The target is a PDK1-type PH domain-containing protein from Chloropicon primus.

Target sequence: MAHSAGSEYLKGVLEDGEAVVRFGEVTKRKAGIATGAFTCQKRLLVLTSKPRLLYFCVDSKVFKGELDEVVTCYKKTETKFVVKTTKKERIFETGEDTGDQSADAWCTQIRFDFAGTEHYGSRY

Starting nanobody, numbered sequentially along the chain: EVQLVESGGGLVQAGGSLRLFCAASGFTVSSYTMAWLRQAPGKRREWVALIFPNGKIYYADSVKDRFTISRDNAKNTVSLQMNSLKPEDTAIYFCARDDGGYNILWGQGTQVTVSS

Predicted structure:
């Protein structure tokens, strides 16, 4: 019940037996890109039991991708956290005082879930 | 050597209360993010309570208003007061330290069983 809105996005994306652990809205931030039409900056970020980090466009509900090969996650500011992968970093923004949807809470959950996975802590 | 040791787990009836303790050695608990996590049979480990060096506290929605994390800097311990326990709270509870780097220090875990 508490996750019903998020589950509609997930048909065909989750693997058999893969469950949602956490989801929430974040704003994706990207440095220095041309001022072209960014039609979706709001993301539904979904952490699964595998673990995987998946993100969807909130408005169109389109699957946008997976943050593959997570190396670490750290808090940048009170409202921003960074997911570092072997290929790039992505900055996500939460609201202020958002409780268990805060930057601290997201970052901590990601760090705990990905610790011990193949790429976590890699230097490449 | 750094180490975390949990204690206080056990069997309790639904609606009851239990207090878990985490004793830290080899480092100061107030200098790190400390967490309680739980792992139910067949489920992934999930955090339930966090306490940051600056004293900020977060709870998972499933335990909010029922669980209270606290820190005793003089005894170098972190504790979890669990009230209004439900069968769904049955799990192995782990204390953990997040160093802000790449490693998480885990305790051995303590079993909490809530009977209906």
């Amino acid at each position: 019940m508490a996750h019903s809105a998020g589950s509609e996005y997930l048909k065909g994306v989750l693997e058999d037996g893969e469950a949602v652990v956490r989801f929430g809205e974040v704003t994706k931030r990207k440095a220095g890109i041309a001022t072209g039409a960014f039609t979706c900056q709001k993301r539904l970020l979904v952490l699964t039991s595998k673990p995987r980090l998946l993100y969807f466009c909130v408005d169109s509900k389109v699957f946008k991708g997976e943050l593959d090969e997570v190396v670490t996650c750290y808090k940048k500011t009170e409202t921003k956290f960074v997911v570092k992968t072997t290929k790039k970093e992505r900055i996500f923004e939460t609201g202020e005082d958002t409780g268990d949807q805060s930057a601290d809470a997201w970052c901590t959950q990601i760090r705990f879930d990905f610790a011990g996975t193949e790429h976590y802590g890699s230097r490449y | 050597e750094v180490q975390l040791v949990e204690s206080g787990g056990g069997l309790v009836q639904a609606g009851g209360s239990l207090r878990l303790f985490c004793a830290a050695s080899g480092f100061t608990v107030s200098s790190y993010t400390m967490a309680w996590l739980r792992q139910a049979p067949g489920k992934r480990r999930e955090w339930v309570a966090l306490i940051f060096p600056n004293g900020k506290i977060y709870y998972a929605d499933s335990v909010k208003d029922r669980f209270t994390i606290s820190r005793d800097n003089a005894k170098n311990t972190v504790s979890l007061q669990m009230n209004s326990l439900k069968p769904e709270d049955t799990a192995i509870y782990f204390c953990a330290r997040d160093d802000g780097g790449y490693n998480i220090l885990w305790g051995q875990g303590t079993q909490v069983t809530v009977s209906s």

All structures and binding effects described here are computed predictions, and none has been measured.

Problem: How does the starting nanobody respond to A35→I, G100→S and I104→V?

Solution: Predicted binding is much weaker, so the starting design stays. Binder A35 in CDR1 and I104 in CDR3 both lie against target F112, while the backbone of binder G100 hydrogen-bonds to target R111. Resizing two side chains around one aromatic ring may spoil their fit, but the mutant cannot be placed reliably enough to check.

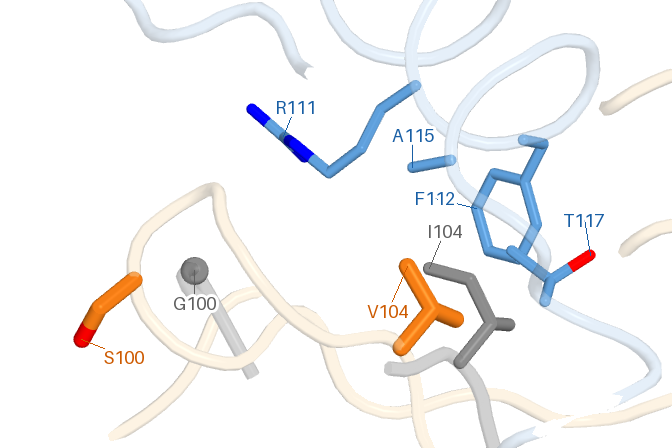
Binder swaps I104→V and G100→S near target R111, F112 and A115, with old side chains gray, new ones orange and target residues blue. Each close-up shows one of several predicted models, with close polar atoms joined by dashes; the description keeps to bonds found in a majority of the models.

Problem: What do F52→G, G100→A and G101→E do to the binder?

Solution: They are predicted to weaken binding greatly and are dropped. Glycine removes the CDR2 ring that rests against target D104, and the other swaps replace both CDR3 glycines whose backbones bond to target R111. No trustworthy complex emerges to show which change matters.

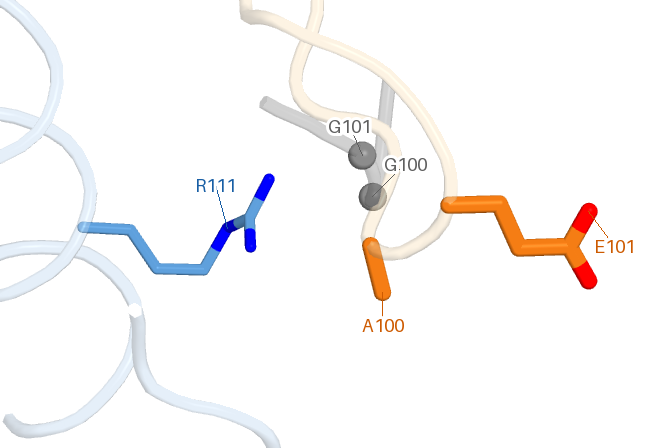
Binder swaps G101→E and G100→A beside target R111.

Problem: How does a mutant with T33→V, K56→T and Y102→E compare with the start?

Solution: These swaps are expected to reduce affinity sharply, and none is kept. Binder T33 has no steady contact, but binder K56 forms salt bridges with target E78 and D104, which neutral threonine cannot make. Binder Y102 lies against target T72, Y120 and G121, a patch that may suit a ring better than a carboxylate. The mutant's own contacts are uncertain.

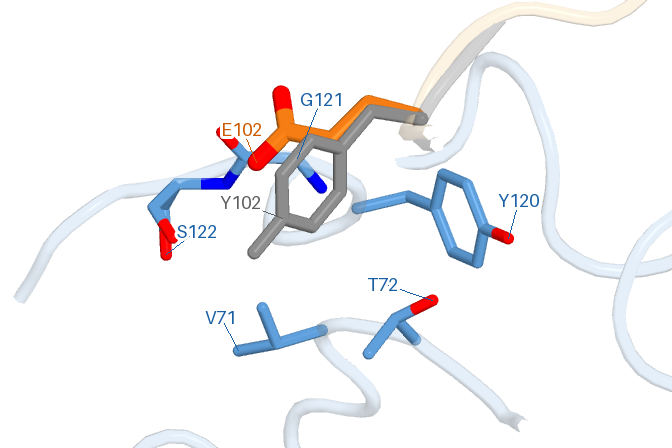
Binder swap Y102→E, overlaid on the earlier design's pose, near target T72, Y120 and G121.

Problem: What follows from L50→H, A96→Y and G100→Q?

Solution: Predicted binding is far weaker, and the start remains the best design so far. Binder L50 originally touches target T108, and binder A96 sits against target F112. Tyrosine may be too large for the alanine's space, and glutamine may disturb the backbone bond to target R111. Without a dependable model of the mutant, both ideas are inferences.

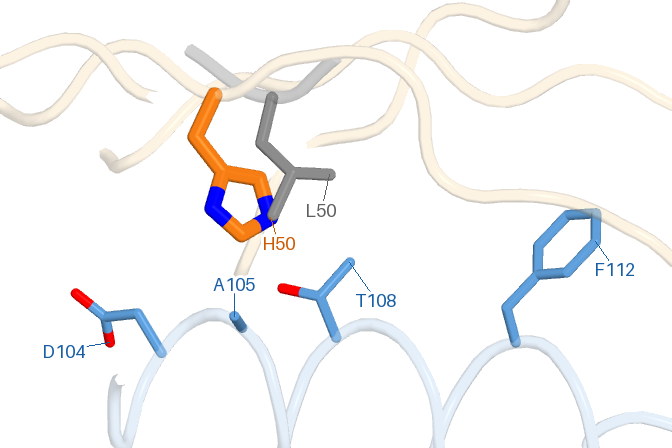
Binder swap L50→H near target D104, A105, T108 and F112.

Problem: What is the effect of L50→I, G100→Y and Y102→F?

Solution: The combination is predicted to diminish binding severely and is discarded. Two swaps look mild: one rebranches the side chain facing target T108, and another removes a hydroxyl near target T72. The third puts a bulky ring on the flexible glycine that bonds to target R111. No clear binding geometry results, so even the mild swaps cannot be cleared.

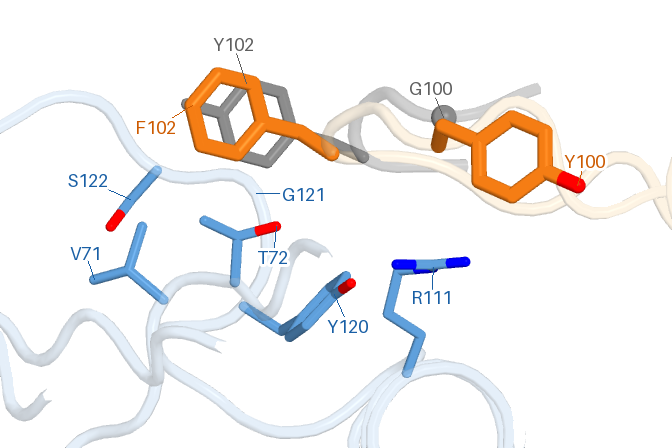
Binder swaps Y102→F and G100→Y near target T72, R111 and Y120.

Problem: How does the binder fare with L50→Q, Y102→G and I104→R?

Solution: Its predicted binding is much weaker, so the start stands. Polar or charged groups replace the hydrocarbon facing target T108 and F112, and the ring beside target T72 and Y120 disappears. Lost nonpolar contact is a plausible cause, although the mutant's position on the target is unresolved.

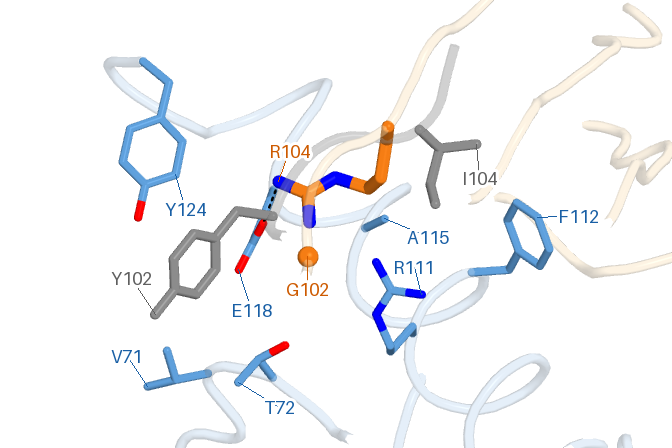
Binder swaps I104→R and Y102→G near target T72, R111, F112 and A115.

Problem: What happens with F52→W, A96→D and G101→Y?

Solution: This set is expected to reduce affinity greatly and is not kept. Aspartate would put a charge against the nonpolar ring of target F112, which is probably costly. The other swaps add bulk near target D104 and R111, but no reliable complex is available to separate the effects.

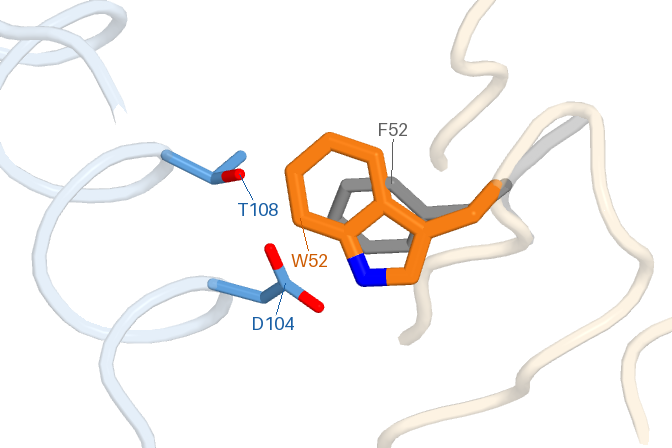
Binder swap F52→W, overlaid on the earlier design's pose, beside target D104 and T108.

Problem: Where do F52→Y, G101→P and Y102→K leave the design?

Solution: Predicted binding is far weaker, and the start is retained. Proline restricts the backbone and lacks an amide hydrogen, so it could reshape the CDR3 stretch that bonds to target R111. Lysine replaces the ring against target Y120, and a hydroxyl is added near target D104. How this mutant would sit is unclear.

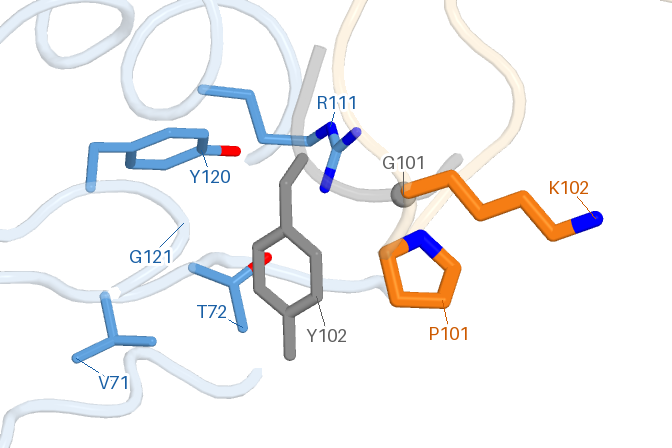
Binder swaps Y102→K and G101→P near target T72, R111 and Y120.

Problem: What comes of F52→T, Y59→H and G101→Y?

Solution: Predicted binding is stronger, making this the best design so far. Binder position 101 trades its backbone bond to target R111 for backbone bonds to target T72 and Y120. The new tyrosine also lies against target T72 and Y74 and hydrogen-bonds to target K84. Binder T52 still meets target D104, and binder H59, like its predecessor, only grazes target D100.

Elsewhere, binder Y58 and Y102 gain hydrogen bonds to target S102 and Y120 respectively, while binder W47 loses contact with target D100 and A105 and its bond to target Q109. The new CDR3 contacts probably help, though no swap is isolated. G101→Y also appeared in an earlier losing mutant, so its companions matter.

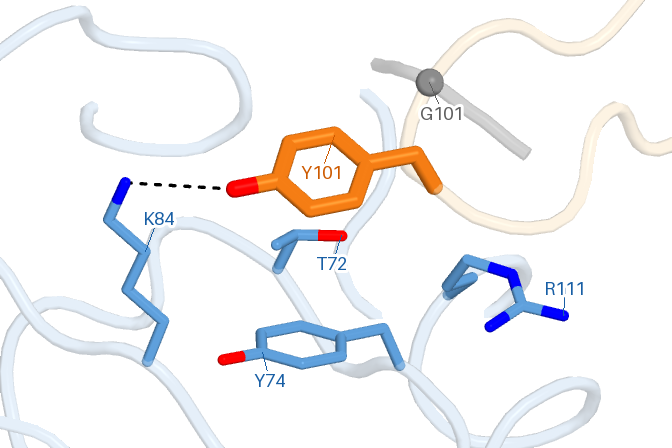
Binder swap G101→Y among target T72, Y74, K84 and R111.

Problem: Starting from this design, what do Y58→I, Y101→D and I104→F do?

Solution: They are predicted to weaken binding drastically and are dropped. Binder Y58 spreads across target G99, S102, D104 and A105 and hydrogen-bonds to that serine and aspartate. Isoleucine offers neither its flat ring nor its hydroxyl. The mutant also gives up the ring against target Y74 and adds bulk beside target F112, and it finds no convincing placement.

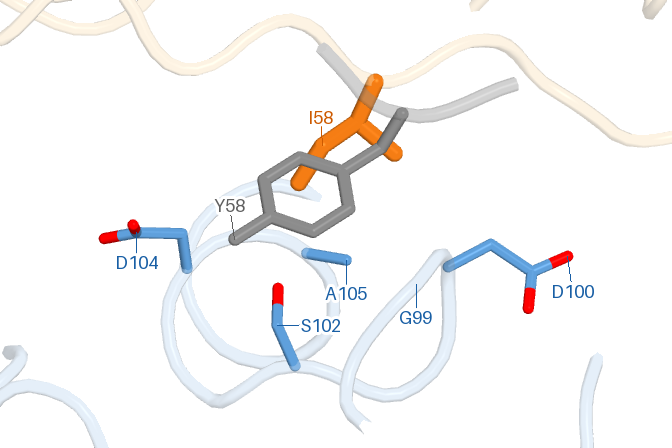
Binder swap Y58→I near target G99, S102, D104 and A105.

Problem: How does the pair D98→F and Y101→F perform?

Solution: Much weaker predicted binding rules it out. Binder D98 forms a salt bridge with target R111, and binder Y101 hydrogen-bonds to target K84. Phenylalanine has neither charge nor hydroxyl, so both basic residues may lose a partner, although the mutant's contacts cannot be read with confidence.

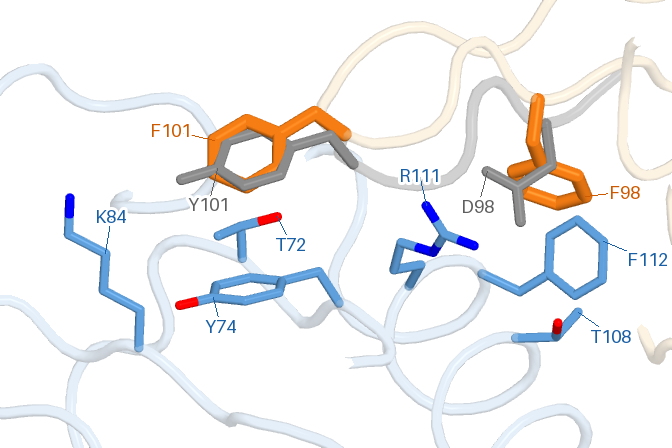
Binder swaps Y101→F and D98→F near target Y74, K84, R111 and F112.

Problem: What changes with T33→I and T52→F?

Solution: The pair is predicted to boost binding, and both swaps carry forward. Binder T33 only brushes target T108, while isoleucine lightly reaches target R111 as well. The restored binder F52 meets target D104, as threonine did, and binder W47 regains its hydrogen bond to target Q109. Larger nonpolar side chains may fit this helix better, but these modest contact changes do not fully explain the gain.

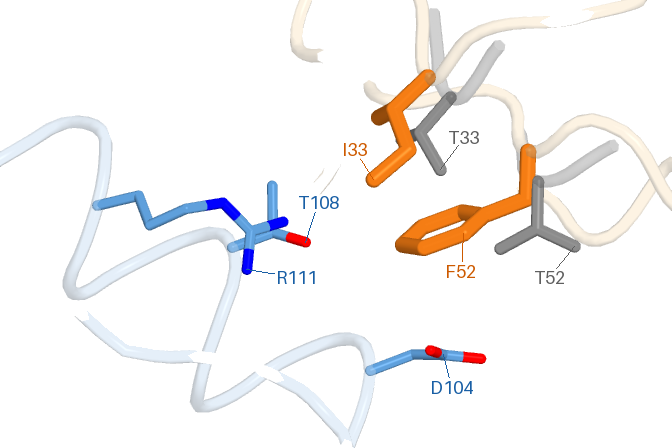
Binder swaps T52→F and T33→I near target D104, T108 and R111.

Problem: How does the updated design take F52→N, D98→W and Y102→T?

Solution: The swaps are expected to reduce affinity steeply, and none is adopted. Tryptophan cannot keep the salt bridge to target R111. Binder Y102 by now touches target V71, T72, G121 and R123 and hydrogen-bonds to target K84, a span threonine is probably too short to cover. The ring facing target D104 also goes, and no credible bound arrangement emerges.

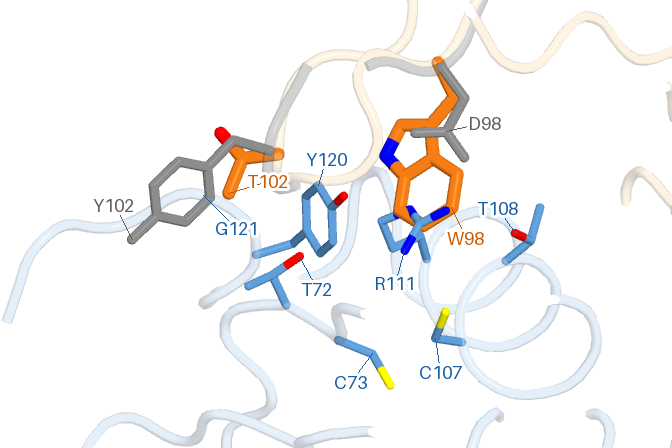
Binder swaps Y102→T and D98→W, overlaid on the earlier design's pose, near target T72, T108, R111 and Y120.

Problem: What is the result of F52→Y with G100→E?

Solution: Predicted binding is far weaker, so neither is kept. Tyrosine adds a hydroxyl near target D104. Glutamate might seem a good partner for target R111, but binder G100 bonds to that residue through its backbone and may need a conformation or a tight space that favors glycine. The mutant's geometry is too uncertain to confirm this.

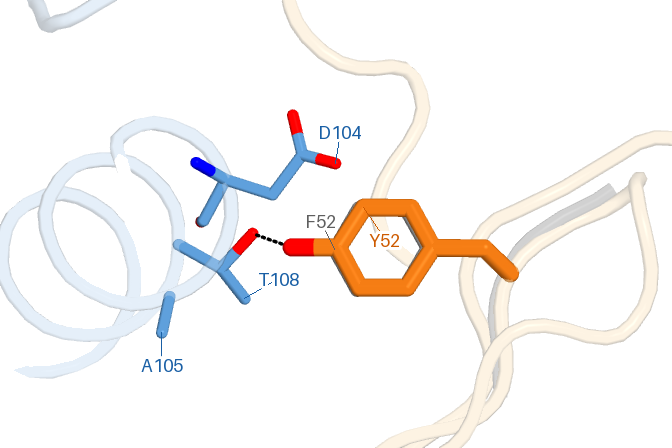
Binder swap F52→Y beside target D104, A105 and T108.

Problem: How do A96→T and Y101→W affect the design?

Solution: They are predicted to diminish binding and are set aside. Binder W101 keeps the backbone bonds to target T72 and Y120 and still rests on target Y74, but no longer nestles against target T72. Binder T96 meets target F112 more faintly than alanine did, and binder D98 and W106 lose their contact with that ring. Binder W47 gains contact with target D100 and F112, apparently too little to compensate.

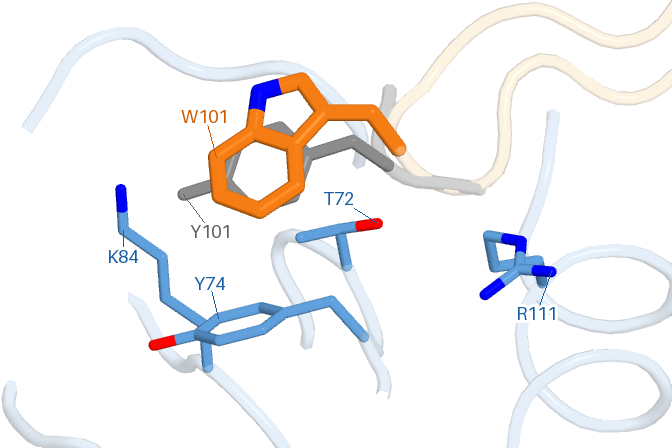
Binder swap Y101→W among target T72, Y74, K84 and R111.

Problem: What do I33→T and Y102→E do together?

Solution: They are predicted to weaken binding greatly, leaving the best design so far unchanged. Binder E102 keeps the backbone bond to target Y120 and contact with target T72, but loses target V71, G121 and R123 and the bond to target K84. Binder T33 has no steady partner, and binder Y58 no longer lies against target D104. The missing ring is the likelier cause, since binder I33 made only light contact.

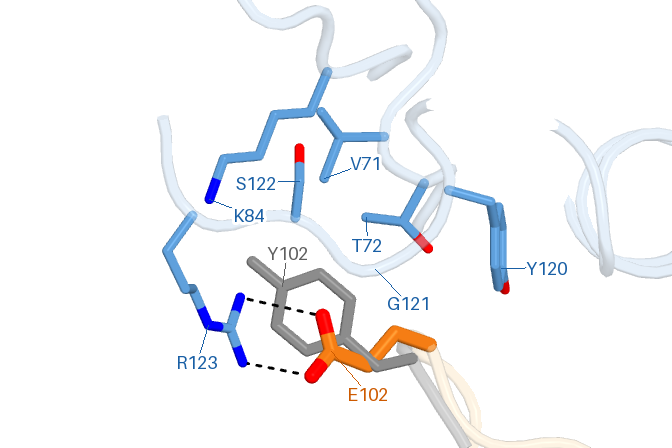
Binder swap Y102→E near target V71, T72, K84, Y120 and G121.

Problem: How does a mutant with L50→P, A96→G and Y101→R fare?

Solution: These swaps are expected to enhance affinity, and all three are kept. Binder R101 retains the backbone bonds to target T72 and Y120 without tyrosine's close fit against target T72 and Y74. Binder P50 keeps target T108 but loses target F112, which binder G96 only skims.

In the binder's framework, R44 gains contact with target K50 and P51. Binder W47 gains target T108 but loses its bond to target Q109, and binder W106 leaves target F112. The swapped residues' own contacts do not explain the improvement, which may reflect a resettling of the whole interface.

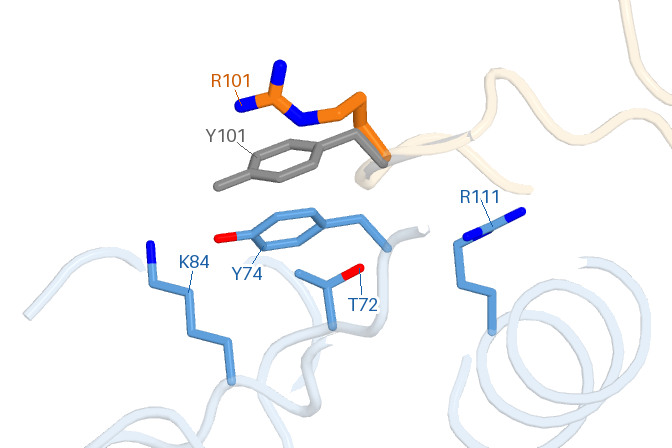
Binder swap Y101→R among target T72, Y74, K84 and R111.

This last mutant is the best design overall, differing from the start by T33→I, L50→P, Y59→H, A96→G and G101→R. Its predicted binding is far stronger than the start's, and its interface is modelled with moderate confidence.

Final sequence: EVQLVESGGGLVQAGGSLRLFCAASGFTVSSYIMAWLRQAPGKRREWVAPIFPNGKIYHADSVKDRFTISRDNAKNTVSLQMNSLKPEDTAIYFCGRDDGRYNILWGQGTQVTVSS

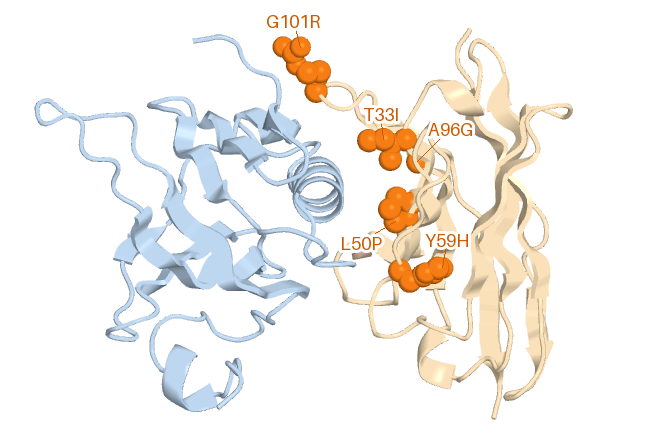
The whole final complex, with the target pale blue, the binder pale orange and side chains that differ from the start as orange spheres.

The predictions favor a binder that covers the target helix bearing D104, T108, R111 and F112 and reaches target T72 and Y120 with CDR3. Because swaps always came in groups, the preferences at single positions are inferences.

Around target F112, they favor the nonpolar binder residues A35, L37, W47 and I104, with a small alanine or glycine at 96. Target R111 is served by an acidic side chain at binder 98 and by the backbone of binder G100. Tyrosines at binder 58 and 102 combine broad contact with hydrogen bonds, the first around target S102 and D104 and the second around target T72 and K84. Binder 101 accepts tyrosine or arginine, both making backbone bonds to target T72 and Y120. Leucine or proline serves at binder 50, and phenylalanine or threonine at 52.

In the binder, the predictions argue against any side chain at 100, anything larger than alanine at 96, an acid or proline at 101, and replacing Y58, D98, Y102 or I104.